Designing a minibinder against a PIN family toxin

The target was the PIN family toxin component of a toxin-antitoxin system from Nitrospirota.

Target sequence: MKVVIDCNIFISAGLNRGTCRDLIYELIEHHTVYFSPEIIEEYTVVINRPKFQKVPAFNLILQDLGTVAIIVKPVQLSFKLADPNDETYLATALTAKANVIITGNKKHFPLDEYEGVKILSPREFLDLL

Starting binder sequence: LLDHLGEARSLPELFRRLGGPRDEVRAELERRLGRPASEEEVERASREVNRRAAEAFLAAQAQ

Co-folded model of the target and the binder:
């Protein structure tokens, strides 16, 4: 599938074995992950926080994500969301014609679907496979 | 300004380096400023380096 993931999924996957780590490796093995320059900036901020400096899984996951990554120039949304980062994820997904945005914060998205792009939790996405 | 930093030959290299350019960015930024750089200055420059690298891949894909 064509997916966009939020940054917190990447963080969780780097910190612990669990649903988010299983999801990331499923994506690397079988799917395509879309990014934008704005999402890359957010990842830069997060990975460089002092508390994440000595987590070796981040580097391994990032390198592997790069093998399935595609960068797009996001279109501008005609509406606003409460969090500008969620706007970036949605703009990226709509531009890429992605199937899903995978997020731990579904309540940040008023709708369950935007122009064919579904909003799913990590568990919900994995349960569809 | 920092145009020569952060060049990557592939997306896997770009992603692997997202945390990596901070020391290079600090050294170059301090060289140009002639003073120590703050953590906020280094973070902002690191974001710009990685964003610019991503935009370069985007431009190459448009061809």
């Amino acid at each position: 599938m064509k997916v966009v993931i939020d940054c917190n999924i990447f963080i969780s996957a780097g910190l612990n074995r669990g649903t988010c780590r299983d999801l990331i490796y499923e994506l690397i093995e079988h799917h395509t992950v879309y990014f934008s320059p704005e999402i890359i900036e957010e990842y830069t901020v997060v990975i460089n926080r002092p508390k994440f400096q000595k987590v070796p899984a981040f580097n391994l996951i990032l390198q592997d994500l790069g093998t399935v990554a595609i960068i797009v120039k996001p279109v501008q949304l005609s509406f606003k969301l409460a969090d500008p980062n969620d706007e970036t994820y949605l703009a990226t997904a709509l531009t890429a014609k992605a199937n899903v945005i995978i997020t731990g914060n579904k309540k940040h998205f008023p709708l369950d679907e935007y122009e064919g792009v579904k909003i799913l939790s990590p568990r919900e996405f994995l349960d569809l496979l | 300004l920092l145009d020569h930093l952060g060049e990557a030959r592939s997306l896997p290299e770009l992603f692997r380096r997202l945390g990596g350019p901070r020391d290079e960015v600090r050294a170059e930024l301090e060289r140009r400023l002639g003073r120590p750089a703050s953590e906020e200055e280094v973070e902002r420059a690191s974001r710009e380096v990685n964003r610019r690298a991503a935009e370069a891949f985007l431009a190459a894909q448009a061809q």

All structures and effects on binding were computed with a model, not measured.

1. The first step was G19Y+S46F+A54I. In the binder, loop residue Gly19 grazed target Ile47 and Asn48, while on helix 3 Ser46 grazed target Thr44 and Ala54 lay against target Pro37 and Ile40. The variant ranked better and became the parent, the design on which further changes were made. Tyr19 reached target Ile47, Phe58 and Asn59 and hydrogen-bonded to the Val55 backbone, Phe46 covered target Val45 and Asn48, and Ile54 added target Glu41. Larger side chains probably filled empty space, though their contributions could not be separated.

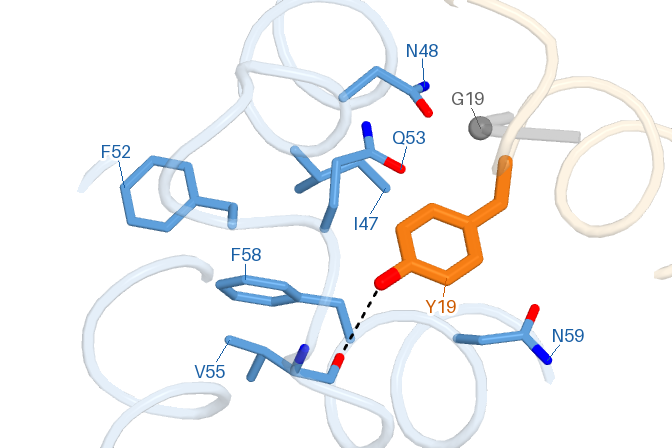
G19Y, with the old residue in gray, the new one in orange and target residues, including Ile47, Val55, Phe58 and Asn59, in blue. Throughout, dashed lines are the polar contacts of just the one model drawn; some don't hold up in repeat predictions, and the text doesn't count them.

2. L2A+L5F+L58V altered two loop leucines with no lasting target contact, along with Leu58, which rested on target Pro37 and Ile71. This combination was predicted to bind worse and was dropped. Val58 touched target Lys73 instead. Lost hydrophobic packing may have been the cost, but the loop changes could also have mattered.

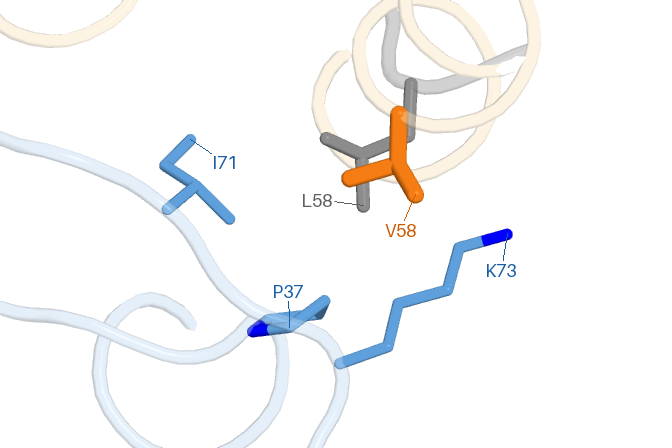
L58V beside target Pro37, Ile71 and Lys73.

3. L18E replaced a helix 1 leucine that sat against target Thr44 and hydrogen-bonded through its backbone to target Asn48. It ranked far worse, and the parent stayed. The variant could not be placed reliably on the target. A likely reason was the cost of stripping water from a carboxylate at a site suited to a nonpolar group.

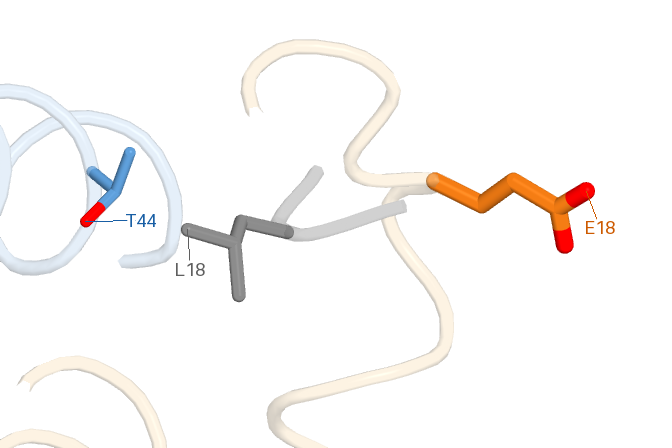
L18E laid onto the parent's pose, near target Thr44.

4. L58V+A62E again shortened the leucine on target Pro37 and Ile71, this time also changing Ala62, which had no regular partner at the end of helix 3. The pair was predicted to stabilize the complex, and both changes were carried forward. Val58 met target Lys73, and Glu62 formed a salt bridge with the same lysine. Given step 2, the new charge pair was a plausible source of the gain, although A62E was never tested alone.

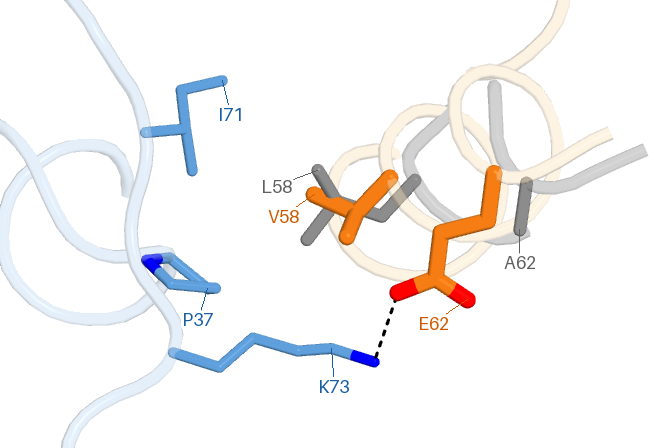
L58V+A62E with target Pro37, Ile71 and Lys73.

5. A53Q lengthened a helix 3 alanine that made no persistent contact with the target. The ranking hardly moved, so Ala53 was retained. Gln53 found no partner either, as would be expected of a position outside the interface.

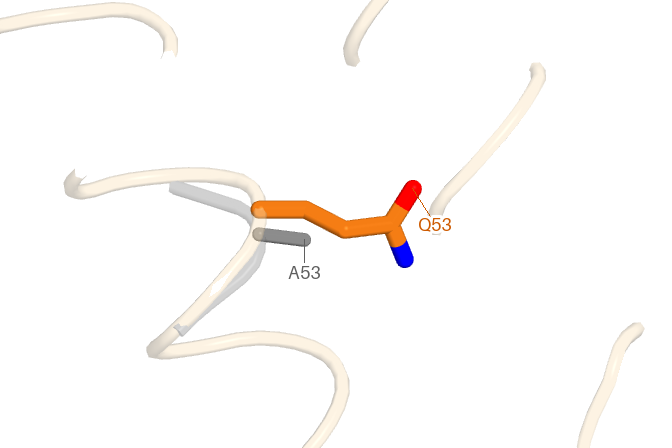
A53Q, with no target residue near enough to draw.

6. R16Y changed a helix 1 arginine that only brushed target Asn59 and Gln63. Predicted binding was worse, and the change was discarded. Tyr16 brushed the same two residues, so the contacts did not explain the loss. This polar edge may suit a flexible, charged side chain better than a ring.

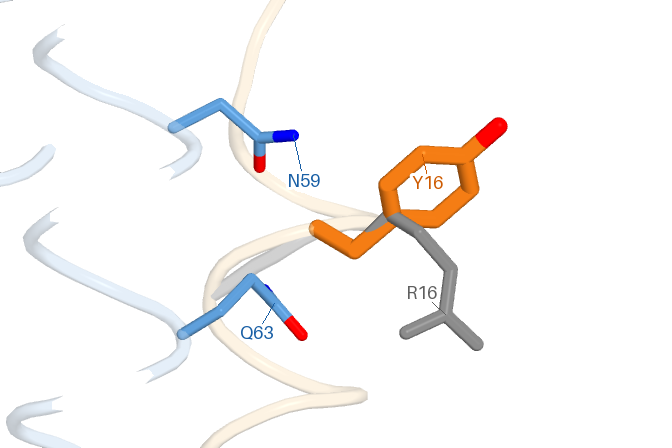
R16Y next to target Asn59 and Gln63.

7. L2A+L18A trimmed Leu2, which had no stable target contact, and Leu18, which engaged target Thr44 and Asn48. The design ranked worse and was set aside. Ala18 kept both the Thr44 contact and the backbone hydrogen bond, but a methyl group presumably buried less surface. L2A, also present in step 2, could have contributed.

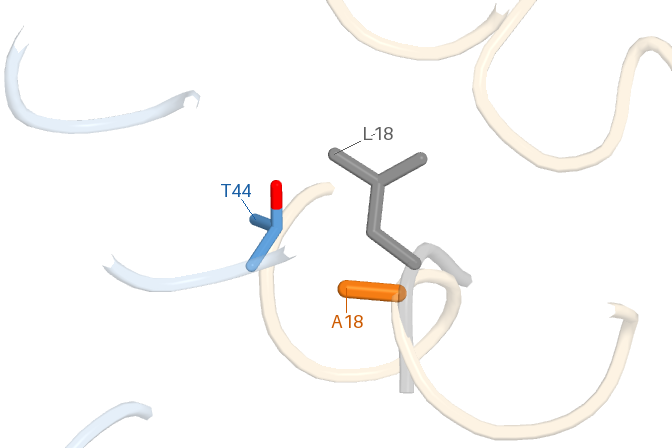
L18A beside target Thr44.

8. E43D removed one methylene from a helix 3 glutamate that touched target Val45 and formed a salt bridge with target Arg49. The change was predicted to destabilize the complex and was not kept. Asp43 held neither contact, and binder Arg47 and Arg51 lost their salt bridges to target Glu41. With the charge unchanged, shorter reach was the likely cause.

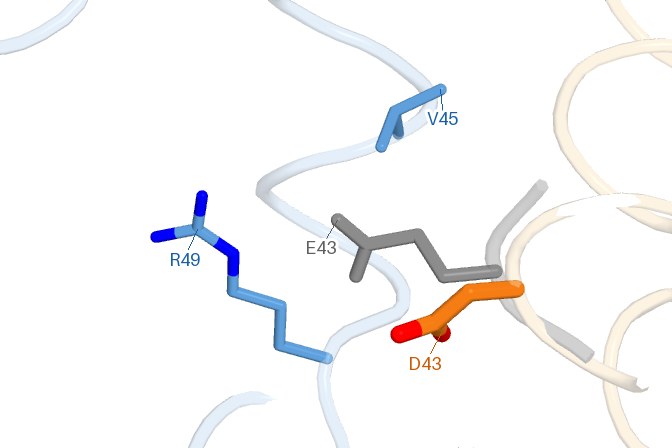
E43D with target Val45 and Arg49.

9. P12M replaced a helix 1 proline that lay on target Gln63 and Gly66 and made a backbone hydrogen bond to Gln63. It ranked worse, leaving the parent in place. Met12 preserved those interactions, although elsewhere binder Phe15 lost target Thr44. That contact also vanished without penalty in step 5, so the loss of proline's rigidity may be the better explanation.

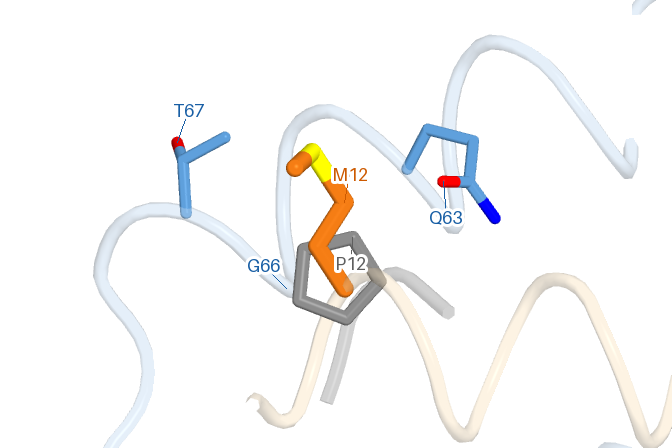
P12M near target Gln63, Gly66 and Thr67.

10. R16K returned to the arginine skimming target Asn59 and Gln63. Predicted binding was about the same, and Arg16 stayed. Lys16 made the same glancing contacts. Together with step 6, this suggested that either long, positively charged side chain would serve here.

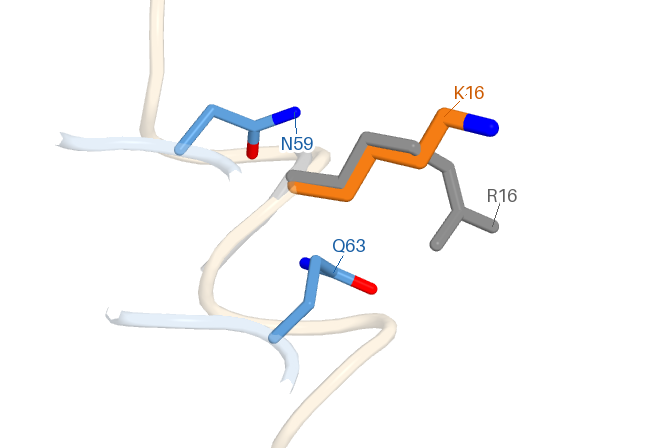
R16K next to target Asn59 and Gln63.

11. L11R+L18V changed two helix 1 leucines, Leu11 on target Gly66 and Ile71, and Leu18 by target Thr44 and Asn48. Predicted to bind far worse, the variant was dropped. No trustworthy pose emerged. Arginine would bring charge into a nonpolar contact, while valine is shorter than leucine and less favorable in a helix, so either could have been responsible.

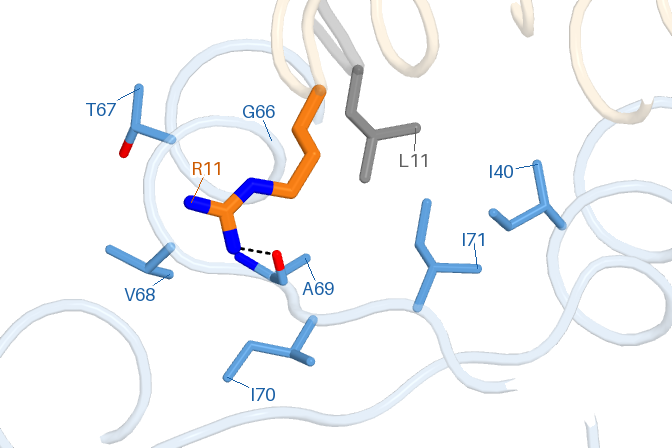
L11R with target residues including Ile40, Gly66, Ala69 and Ile71.

12. R51P replaced a helix 3 arginine that lay along target Glu41 and formed a salt bridge with it. The result ranked far worse and was rejected. Pro51 scarcely reached Glu41, and binder Glu43 and Arg47 lost packing contacts too. Beyond removing the charge pair, proline probably distorted the helix, since it cannot donate a backbone hydrogen bond.

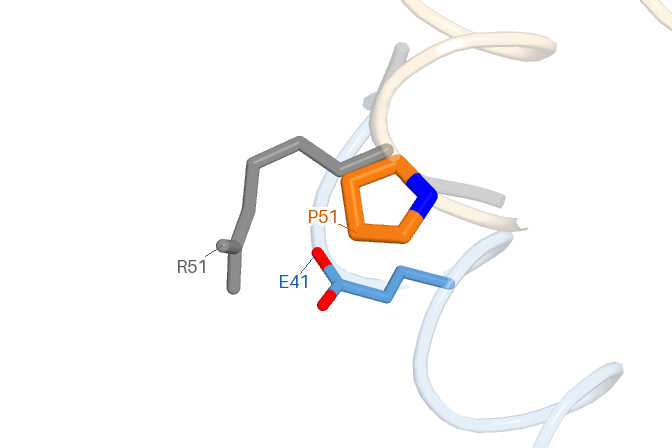
R51P opposite target Glu41.

13. P21L changed a helix 2 proline in marginal contact with target Asn48. This design was predicted to bind better and became the parent. The backbones of binder Leu21 and Arg22 now hydrogen-bonded to Asn48, and Tyr19 gained a bond to the backbone of target Phe52, although Glu43 let go of target Val45 and Arg49. The benefit probably came from freeing the backbone of proline's ring more than from leucine's side chain.

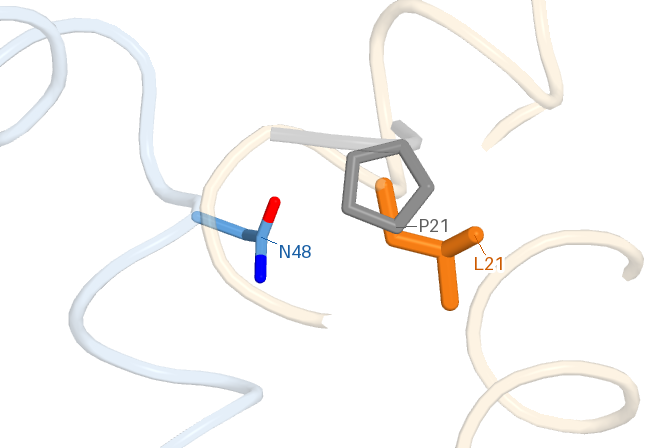
P21L beside target Asn48.

14. R47V shortened a helix 3 arginine that leaned on target Val45. The ranking was essentially unchanged, and the parent kept Arg47. Val47 only grazed target Glu41 and Val45, which suggested that the arginine's packing contributed little in this parent.

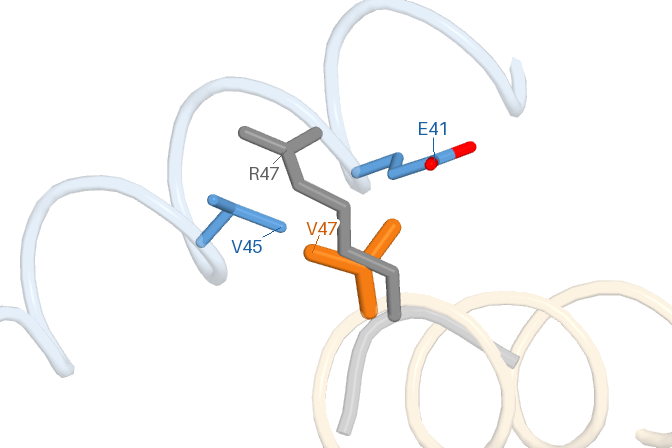
R47V with target Glu41 and Val45.

15. R16M+R51A+E62Y removed three binder charges: Arg16 near target Asn59 and Gln63, Arg51 paired with target Glu41, and Glu62 paired with target Lys73. The set was predicted to destabilize the complex severely and went no further. Its binding mode was uncertain. Losing two salt bridges at once was a plausible cause, but no single change could be blamed.

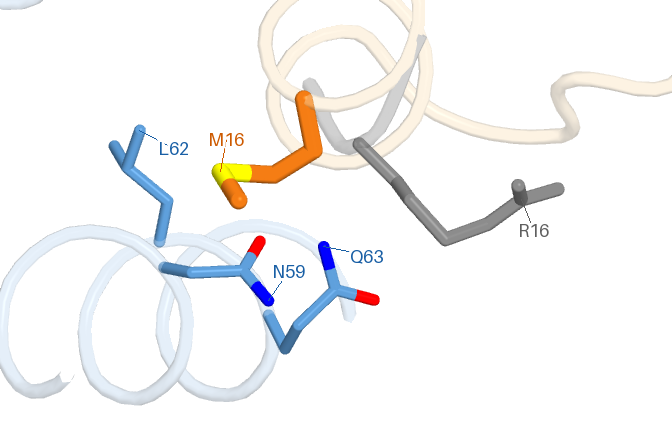
R16M laid onto the parent's pose, near target Asn59, Leu62 and Gln63.

16. I54L exchanged the isoleucine nestled against target Pro37, Ile40 and Glu41 for its isomer. It ranked far worse, so Ile54 remained. Leu54 kept Ile40 and Glu41 but lost Pro37, and the hydrogen bonds that binder Tyr19 and Arg22 had gained in step 13 disappeared. Moving the side chain's branch point may have spoiled a close fit and shifted how the binder sat.

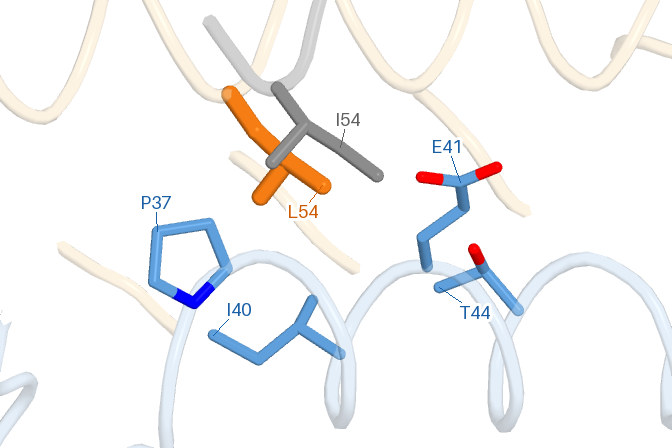
I54L among target Pro37, Ile40, Glu41 and Thr44.

17. F15D+F46M replaced two binder rings, Phe15 on target Phe35, Thr44, Leu62 and Gly66, and Phe46 on target Val45 and Asn48. Predicted binding was far worse, and neither change was kept. The model found no convincing placement. An aspartate facing a largely hydrophobic patch seemed the likelier problem, though the methionine's effect was not isolated.

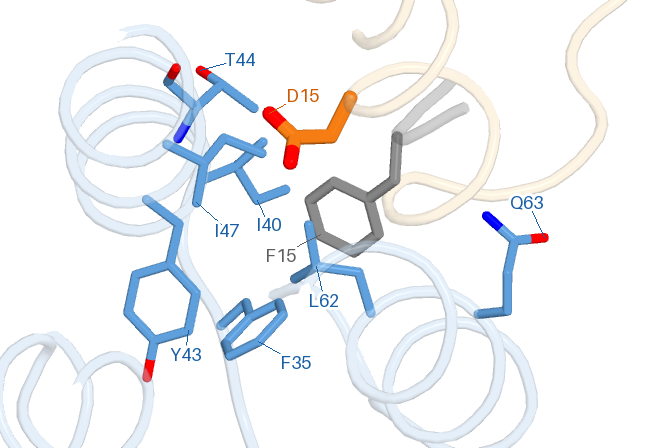
F15D laid onto the parent's pose, with target residues including Phe35, Ile40, Thr44 and Leu62.

The best design came from step 13 and carried G19Y+P21L+S46F+A54I+L58V+A62E. It ranked far better than the start, and its interface was predicted with confidence.

Final binder sequence: LLDHLGEARSLPELFRRLYGLRDEVRAELERRLGRPASEEEVERAFREVNRRAIEAFVAAQEQ

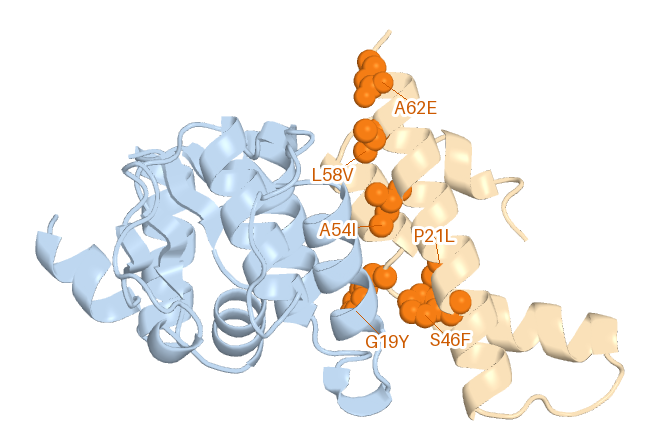
The final complex, with the target in pale blue, the binder in pale orange and side chains that differ from the start as orange spheres.

Against this target, the predictions favored a hydrophobic face on binder helix 1, with Leu11, Phe15 and Leu18 covering target Phe35, Thr44, Leu62, Gly66 and Ile71, and with proline at position 12. Just beyond it, they favored Tyr19, whose ring packed while its hydroxyl could reach the target backbone, and a binder backbone at positions 20 to 22 free to hydrogen-bond to target Asn48.

On helix 3, the preferred design set aromatic Phe46 against target Val45 and Asn48, and β-branched Ile54 against target Pro37 and Ile40. Complementary charges flanked Ile54, with Arg51 facing target Glu41 and Glu62, beside Val58, facing target Lys73. Binder positions 16, 47 and 53 tolerated lysine, valine and glutamine, respectively. The predictions argued against putting charge on the hydrophobic face, placing proline within helix 3, stripping out the salt bridges, or assuming that a conservative change such as I54L or E43D would be harmless.